The target is S-adenosylmethionine decarboxylase, with this sequence: MIYHKHLLVNAKVNNPINTEESGIEFLKNLVNQINMKIIKGPFASYVDAPGNRGLTAIVMIETSHIAFHIWDELDPALIQFDLYTCGQLDLDAVLKTFGSQFDIKEIDWVLFDRESGFVVEAQSS

The starting antibody Fv, its heavy (H:) and light (L:) chains each numbered sequentially, is: VH: EVQLVESGGGLVQPGGSLRLSCAASGFTLSSYTMHWVRQAPGKGLEWVAYINLRKNKTSYADSVKGRFTISADTSKNTAYLQMNSLRAEDTAVYYCARGPDSKIDPLALGYWGQGTLVTVSS VL: DIQMTQSPSSLSASVGDRVTITCRASQSVRIFLAWYQQKPGKAPKLLIYSADTLQSGVPSRFSGSRSGTDFTLTISSLQPEDFATYYCQQSKNLPLTFGQGTKVEIK

Every structure and every effect on binding described here is computed, and none is measured.

The first design carries L:R30N, and it ranks far worse than the starting antibody, which is our reference. This arginine sits in CDR-L1. It rests against target L91 and forms salt bridges with D92 and E121 (residues without a chain prefix are always the target's). Asparagine is short and neutral, so it probably cannot bridge those acidic groups. The model finds no reliable placement for this variant, which leaves us without new contacts to inspect.

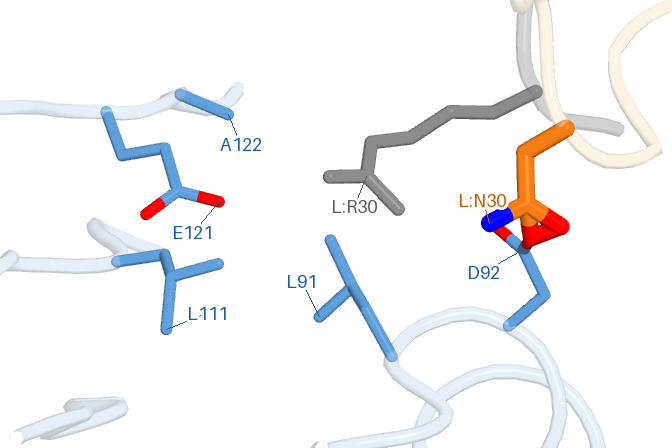
L:R30N is shown near target L91, D92 and E121, with the old side chain in gray, the new one in orange and target residues in blue. Here and below, any dashes link polar atoms that lie close in one sampled model; some don't hold up in repeat predictions, and the text doesn't count them.

Next comes L:I31L + L:S50Y, which scores far below the reference. L:I31 normally lies against D92 and K96 on a target helix, while the backbone of L:S50, in CDR-L2, hydrogen bonds to K96. Leucine moves a branch point and tyrosine adds a large ring, so either could crowd this helix. The binding geometry is again uncertain, and we cannot separate the two swaps.

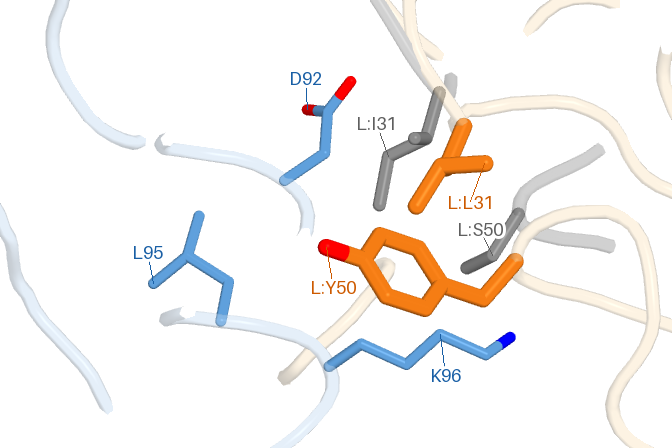
L:I31L + L:S50Y is shown with target D92, L95 and K96.

L:F32N is predicted to be highly damaging. This CDR-L1 phenylalanine only grazes L95 and W109, yet with asparagine in its place no dependable complex emerges. Such light contact does not explain so large a loss. Perhaps the ring shields a hydrophobic patch or supports the neighboring loops, jobs that a small polar amide would do poorly.

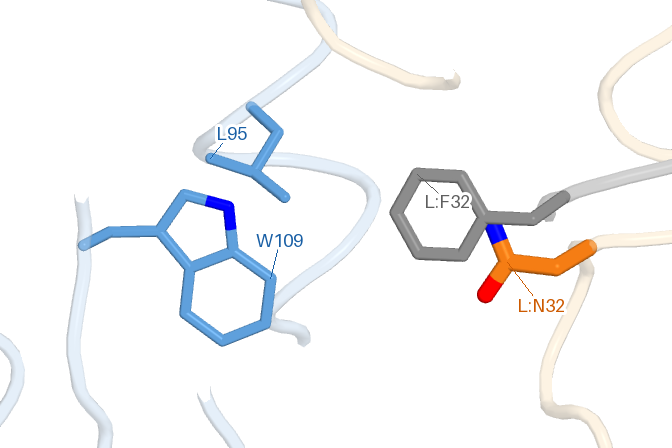
L:F32N is shown beside target L95 and W109.

With L:R30F, the design ranks far lower than the reference. Phenylalanine could in principle cover L91, but it has nothing to offer the carboxylates of D92 and E121, the arginine's partners. The model cannot place this antibody with confidence. A reasonable inference is that hydrophobic bulk alone is not enough here.

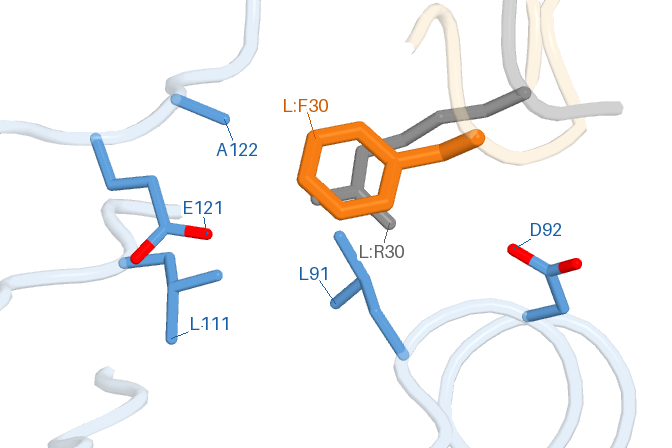
L:R30F is shown among target L91, D92, L111, E121 and A122.

Now take L:I31M, which is computed to be favorable. Isoleucine contacts D92 and K96. Methionine keeps both, extends to L95 and hydrogen bonds to D92 through its own backbone. Nearby, H:I104 in CDR-H3 gains contact with K96. A flexible, unbranched side chain seems to settle along this helix more easily than isoleucine does. This design becomes the reference, so L:M31 is carried forward.

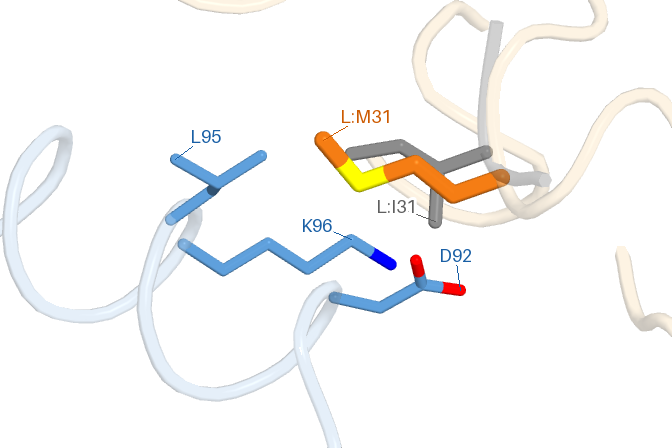
L:I31M is shown against target D92, L95 and K96.

In CDR-H3, H:L107I ranks much worse than this new reference. Both leucine and isoleucine rest on S125, the last residue of the target sequence. The visible difference lies on the other chain, where L:K92 in CDR-L3 loses its backbone hydrogen bond to S125. Branching closer to the backbone may nudge the target's tail out of position.

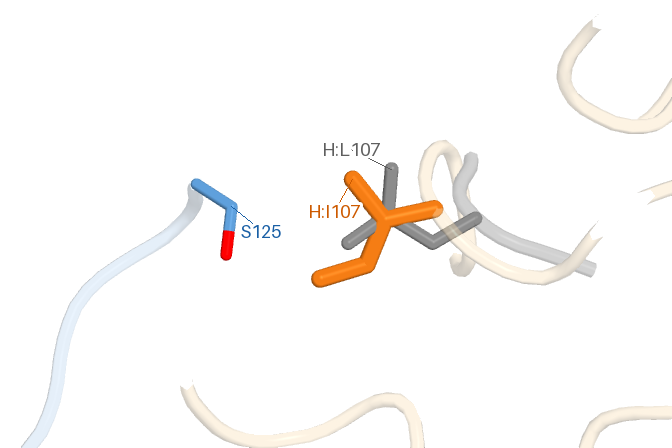
H:L107I is shown next to target S125.

H:L107F, at the same position, also scores far below the reference. The ring still touches S125, as H:K55 and H:P106 now do too, and L:F32 presses more closely on L95. However, H:K103 leaves target I104, and the bond from L:K92 to S125 disappears again. Both replacements lose that bond, which suggests that leucine's shape holds the tail in a way that extra packing cannot replace.

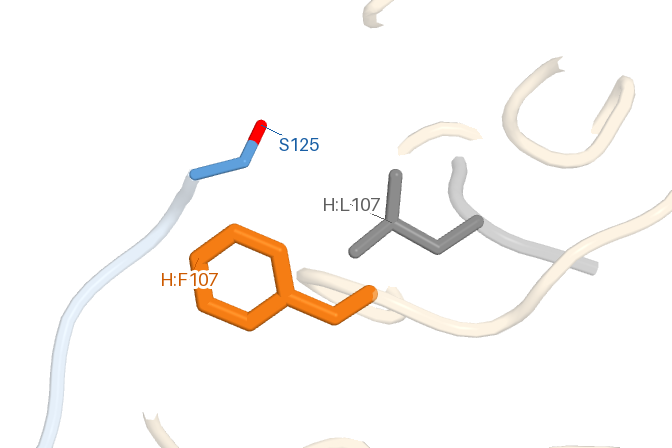
H:L107F is shown next to target S125.

The swap H:K103Y is computed to be strongly unfavorable. In the reference, this CDR-H3 lysine lies on target I104 and hydrogen bonds to the backbone of K105, on a strand. A rigid ring may be unable to follow the path of that slender side chain. With no trustworthy model of the variant complex, this remains a guess.

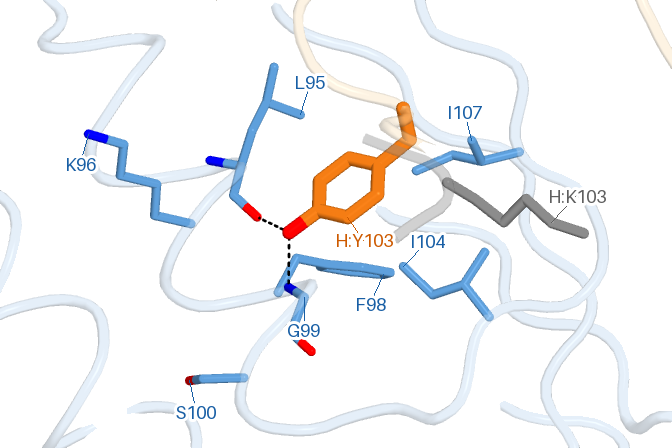
H:K103Y is shown with surrounding target residues, including G99, I104 and I107.

H:K55S + L:K92L ranks lower than the reference. In CDR-H2, H:K55 forms a salt bridge with D108 and a hydrogen bond to the backbone of S125, whereas serine makes no lasting contact. H:K103 also loses its bond to K105. On the light chain, leucine preserves the bond to S125, which comes from the antibody's backbone and needs no lysine side chain. The contacts point toward the heavy-chain swap as the cost, although this design does not isolate it.

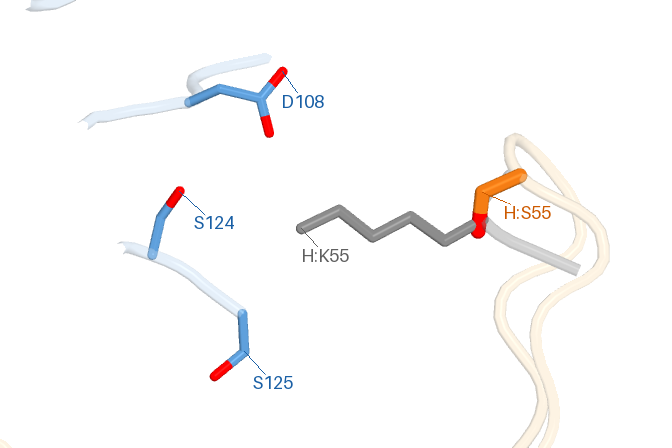
H:K55S is shown near target D108, S124 and S125.

L:R30H is predicted to be tolerated, ranking about level with the reference. In this background, the arginine contacts L91 and pairs with E121, but no longer with D92. Histidine keeps the L91 contact and gives up the salt bridge. That charge pair therefore looks dispensable when a polar ring takes over, at least with L:M31 next door. We keep the existing reference.

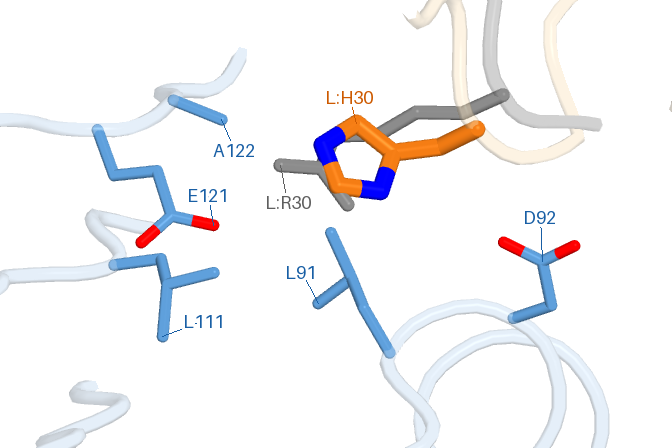
L:R30H is shown among target L91, D92, L111, E121 and A122.

The pair L:M31N + L:K92N ranks far worse. L:N31 retains its contact and backbone bond with D92 but falls away from L95 and K96, and L:N92 has no stable partner. K96 also loses its contact with H:I104 and its bond to L:S50. H:Y50 gains a bond to the S125 backbone and H:K55 leans on that residue, apparently without compensating. Both the helix and the tail are disturbed, so either swap could be responsible.

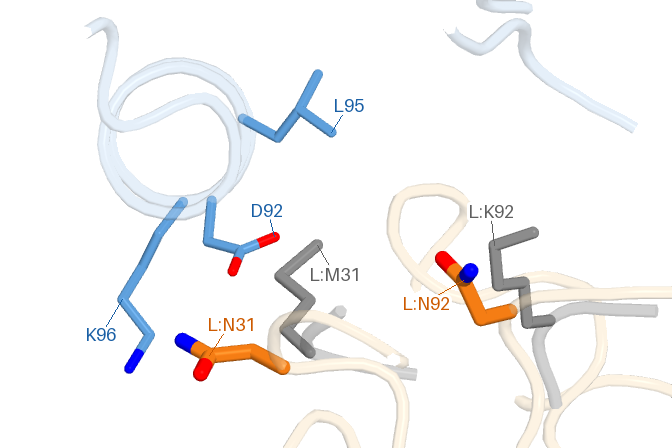
The design L:M31N + L:K92N is shown around target D92, L95 and K96.

H:K103H + L:M31L is predicted to be very damaging. Histidine stays on target I104 but lacks the lysine's hydrogen bond to K105. Leucine holds on to D92 and, like asparagine, misses L95 and K96. Methionine's reach may well matter, but each replacement for it comes with a second swap, so its share is uncertain.

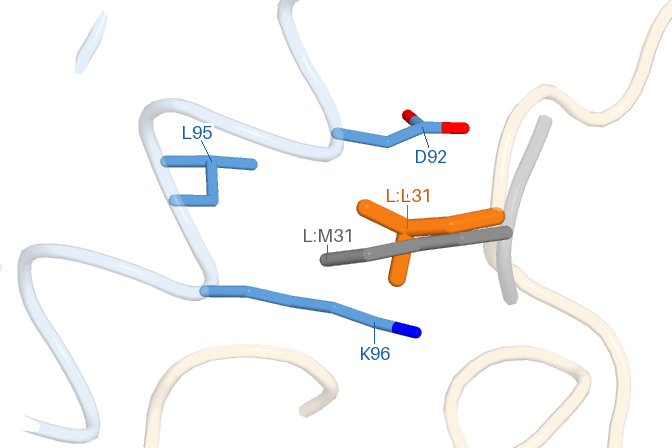
L:M31L is shown with target D92, L95 and K96.

With L:R30Y, the design scores above the reference. Tyrosine keeps the L91 contact, adds A122 and replaces the salt bridge to E121 with a hydrogen bond. L:F32 closes in on L95, while H:K103 trades its bond to K105 for simple packing. Why might tyrosine suit this site? It combines a broad ring with a polar tip. Asparagine lacks the size, phenylalanine lacks the polarity, and histidine has some of each, though the first two are tested before L:I31M. This design is our new reference.

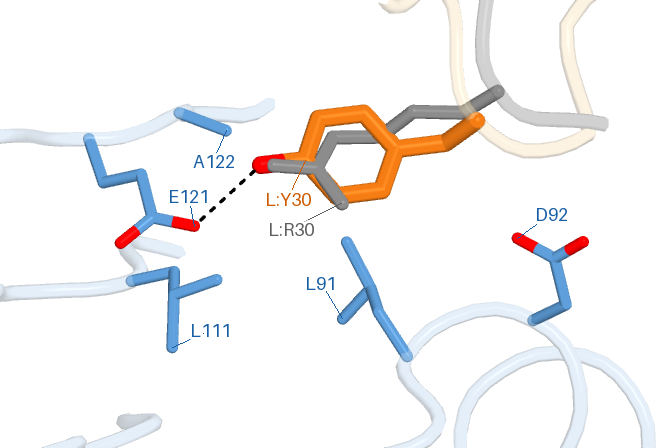
L:R30Y is shown among target L91, D92, L111, E121 and A122.

In CDR-L3, L:K92L + L:L94P ranks higher than the reference. L:L92 keeps the backbone bond to S125 and adds hydrophobic contact with W109. Proline just brushes S125, where the old leucine had no consistent contact, and it may stiffen the loop. L:Y30 now reaches L111, although H:K103 slips off K105 and H:I104 off G99. Recall that L:K92L also appears in the lower-ranking design with H:K55S. It is never tested alone, so the credit goes to the pair, and both swaps join the reference.

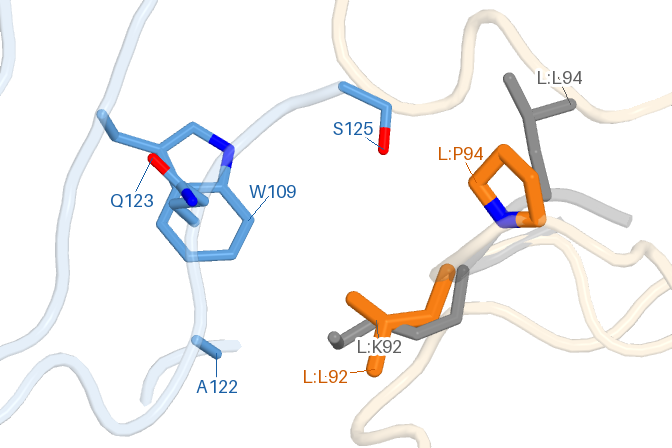
L:K92L + L:L94P is shown near target W109, A122, Q123 and S125.

L:Y30F + L:D52F is computed to be very unfavorable. Phenylalanine at L:30 preserves the packing on L91, L111 and A122, but without the hydroxyl it cannot bond to E121. In CDR-L2, the salt bridge from L:D52 to K96 gives way to a ring lying against that lysine, and L:S50 loses its bond to K96 as well. H:I104 gains contact with target I104. Leaving charged target groups without these polar partners is the likely cost, though we cannot divide it between the swaps.

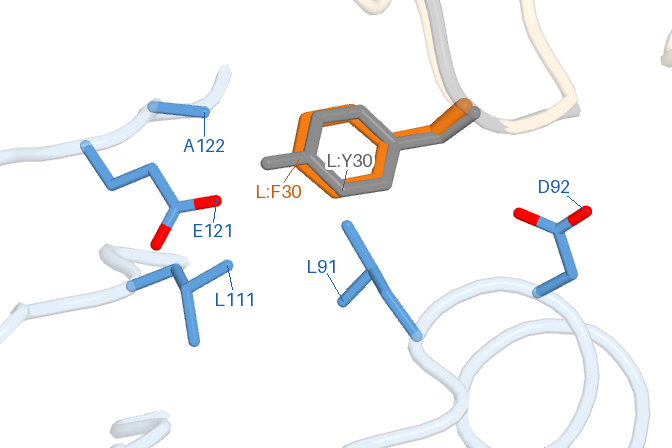
L:Y30F is shown among target L91, D92, L111, E121 and A122.

H:I104R + L:D52Y ranks far below the reference. H:I104 nestles against L95, K96 and I107. Arginine keeps only L95 of these and adds a backbone bond to W109, while L:Y52 abandons the K96 salt bridge and merely skims D92. The antibody shifts on the target: H:R54 leaves E106 and H:K103 leaves I104. H:R54 and H:K55 find backbone bonds in the tail, and L:L92 meets A122. A charge in a hydrophobic spot and a lost ion pair are both plausible causes.

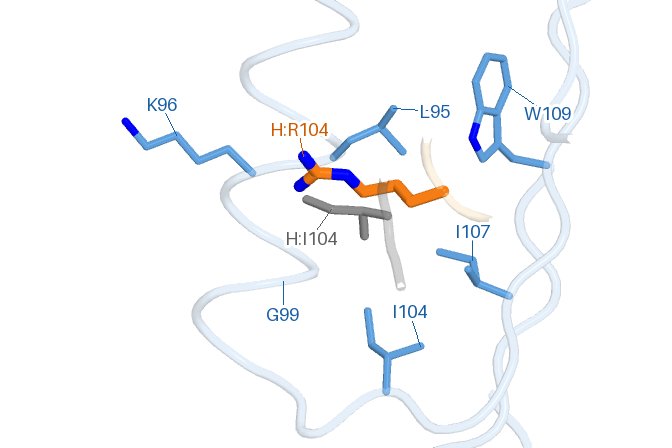
H:I104R is shown with target L95, K96, G99, I104, I107 and W109.

The best design overall is therefore L:R30Y + L:I31M + L:K92L + L:L94P, with the heavy chain unchanged. It ranks far better than the start, and its interface is predicted with confidence. Its sequence is: VH: EVQLVESGGGLVQPGGSLRLSCAASGFTLSSYTMHWVRQAPGKGLEWVAYINLRKNKTSYADSVKGRFTISADTSKNTAYLQMNSLRAEDTAVYYCARGPDSKIDPLALGYWGQGTLVTVSS VL: DIQMTQSPSSLSASVGDRVTITCRASQSVYMFLAWYQQKPGKAPKLLIYSADTLQSGVPSRFSGSRSGTDFTLTISSLQPEDFATYYCQQSLNPPLTFGQGTKVEIK

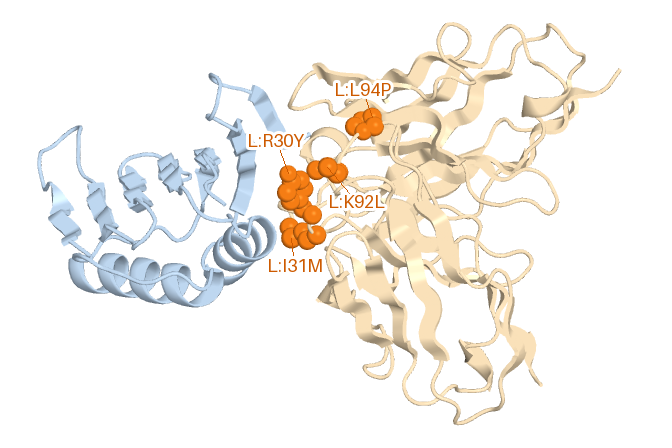
The final complex is shown with the target in pale blue, the antibody in pale orange and the side chains that differ from the start as orange spheres.

So what does this target want from a binder? Along its helix and the adjoining strands, the predictions favor well-fitted hydrophobic side chains: methionine at L:31 across D92, L95 and K96, phenylalanine at L:32 against L95 and W109, and isoleucine at H:104 against L95, K96 and I107. At L:30 they favor tyrosine, whose ring covers L91, L111 and A122 while its hydroxyl meets E121. In CDR-L3 they favor leucine at L:92, against W109, together with proline at L:94.

Around this core, the best-ranked design keeps complementary charges: L:D52 for K96, framework L:R66 for D92, H:R54 for E106 and H:K55 for D108. The support for these comes only from combined swaps or modelled contacts. The predictions also favor keeping lysine at H:103 and leucine at H:107, along with the backbone bonds from L:S50 to K96 and from L:92 to S125.

They weigh against asparagine or phenylalanine at L:30, asparagine at L:32, tyrosine at H:103, and isoleucine or phenylalanine at H:107. More tentatively, they discourage shorter side chains at L:31, rings at L:52 and a charge at H:104. Overall, the predictions favor added packing that leaves the target's charged groups and tail with polar partners.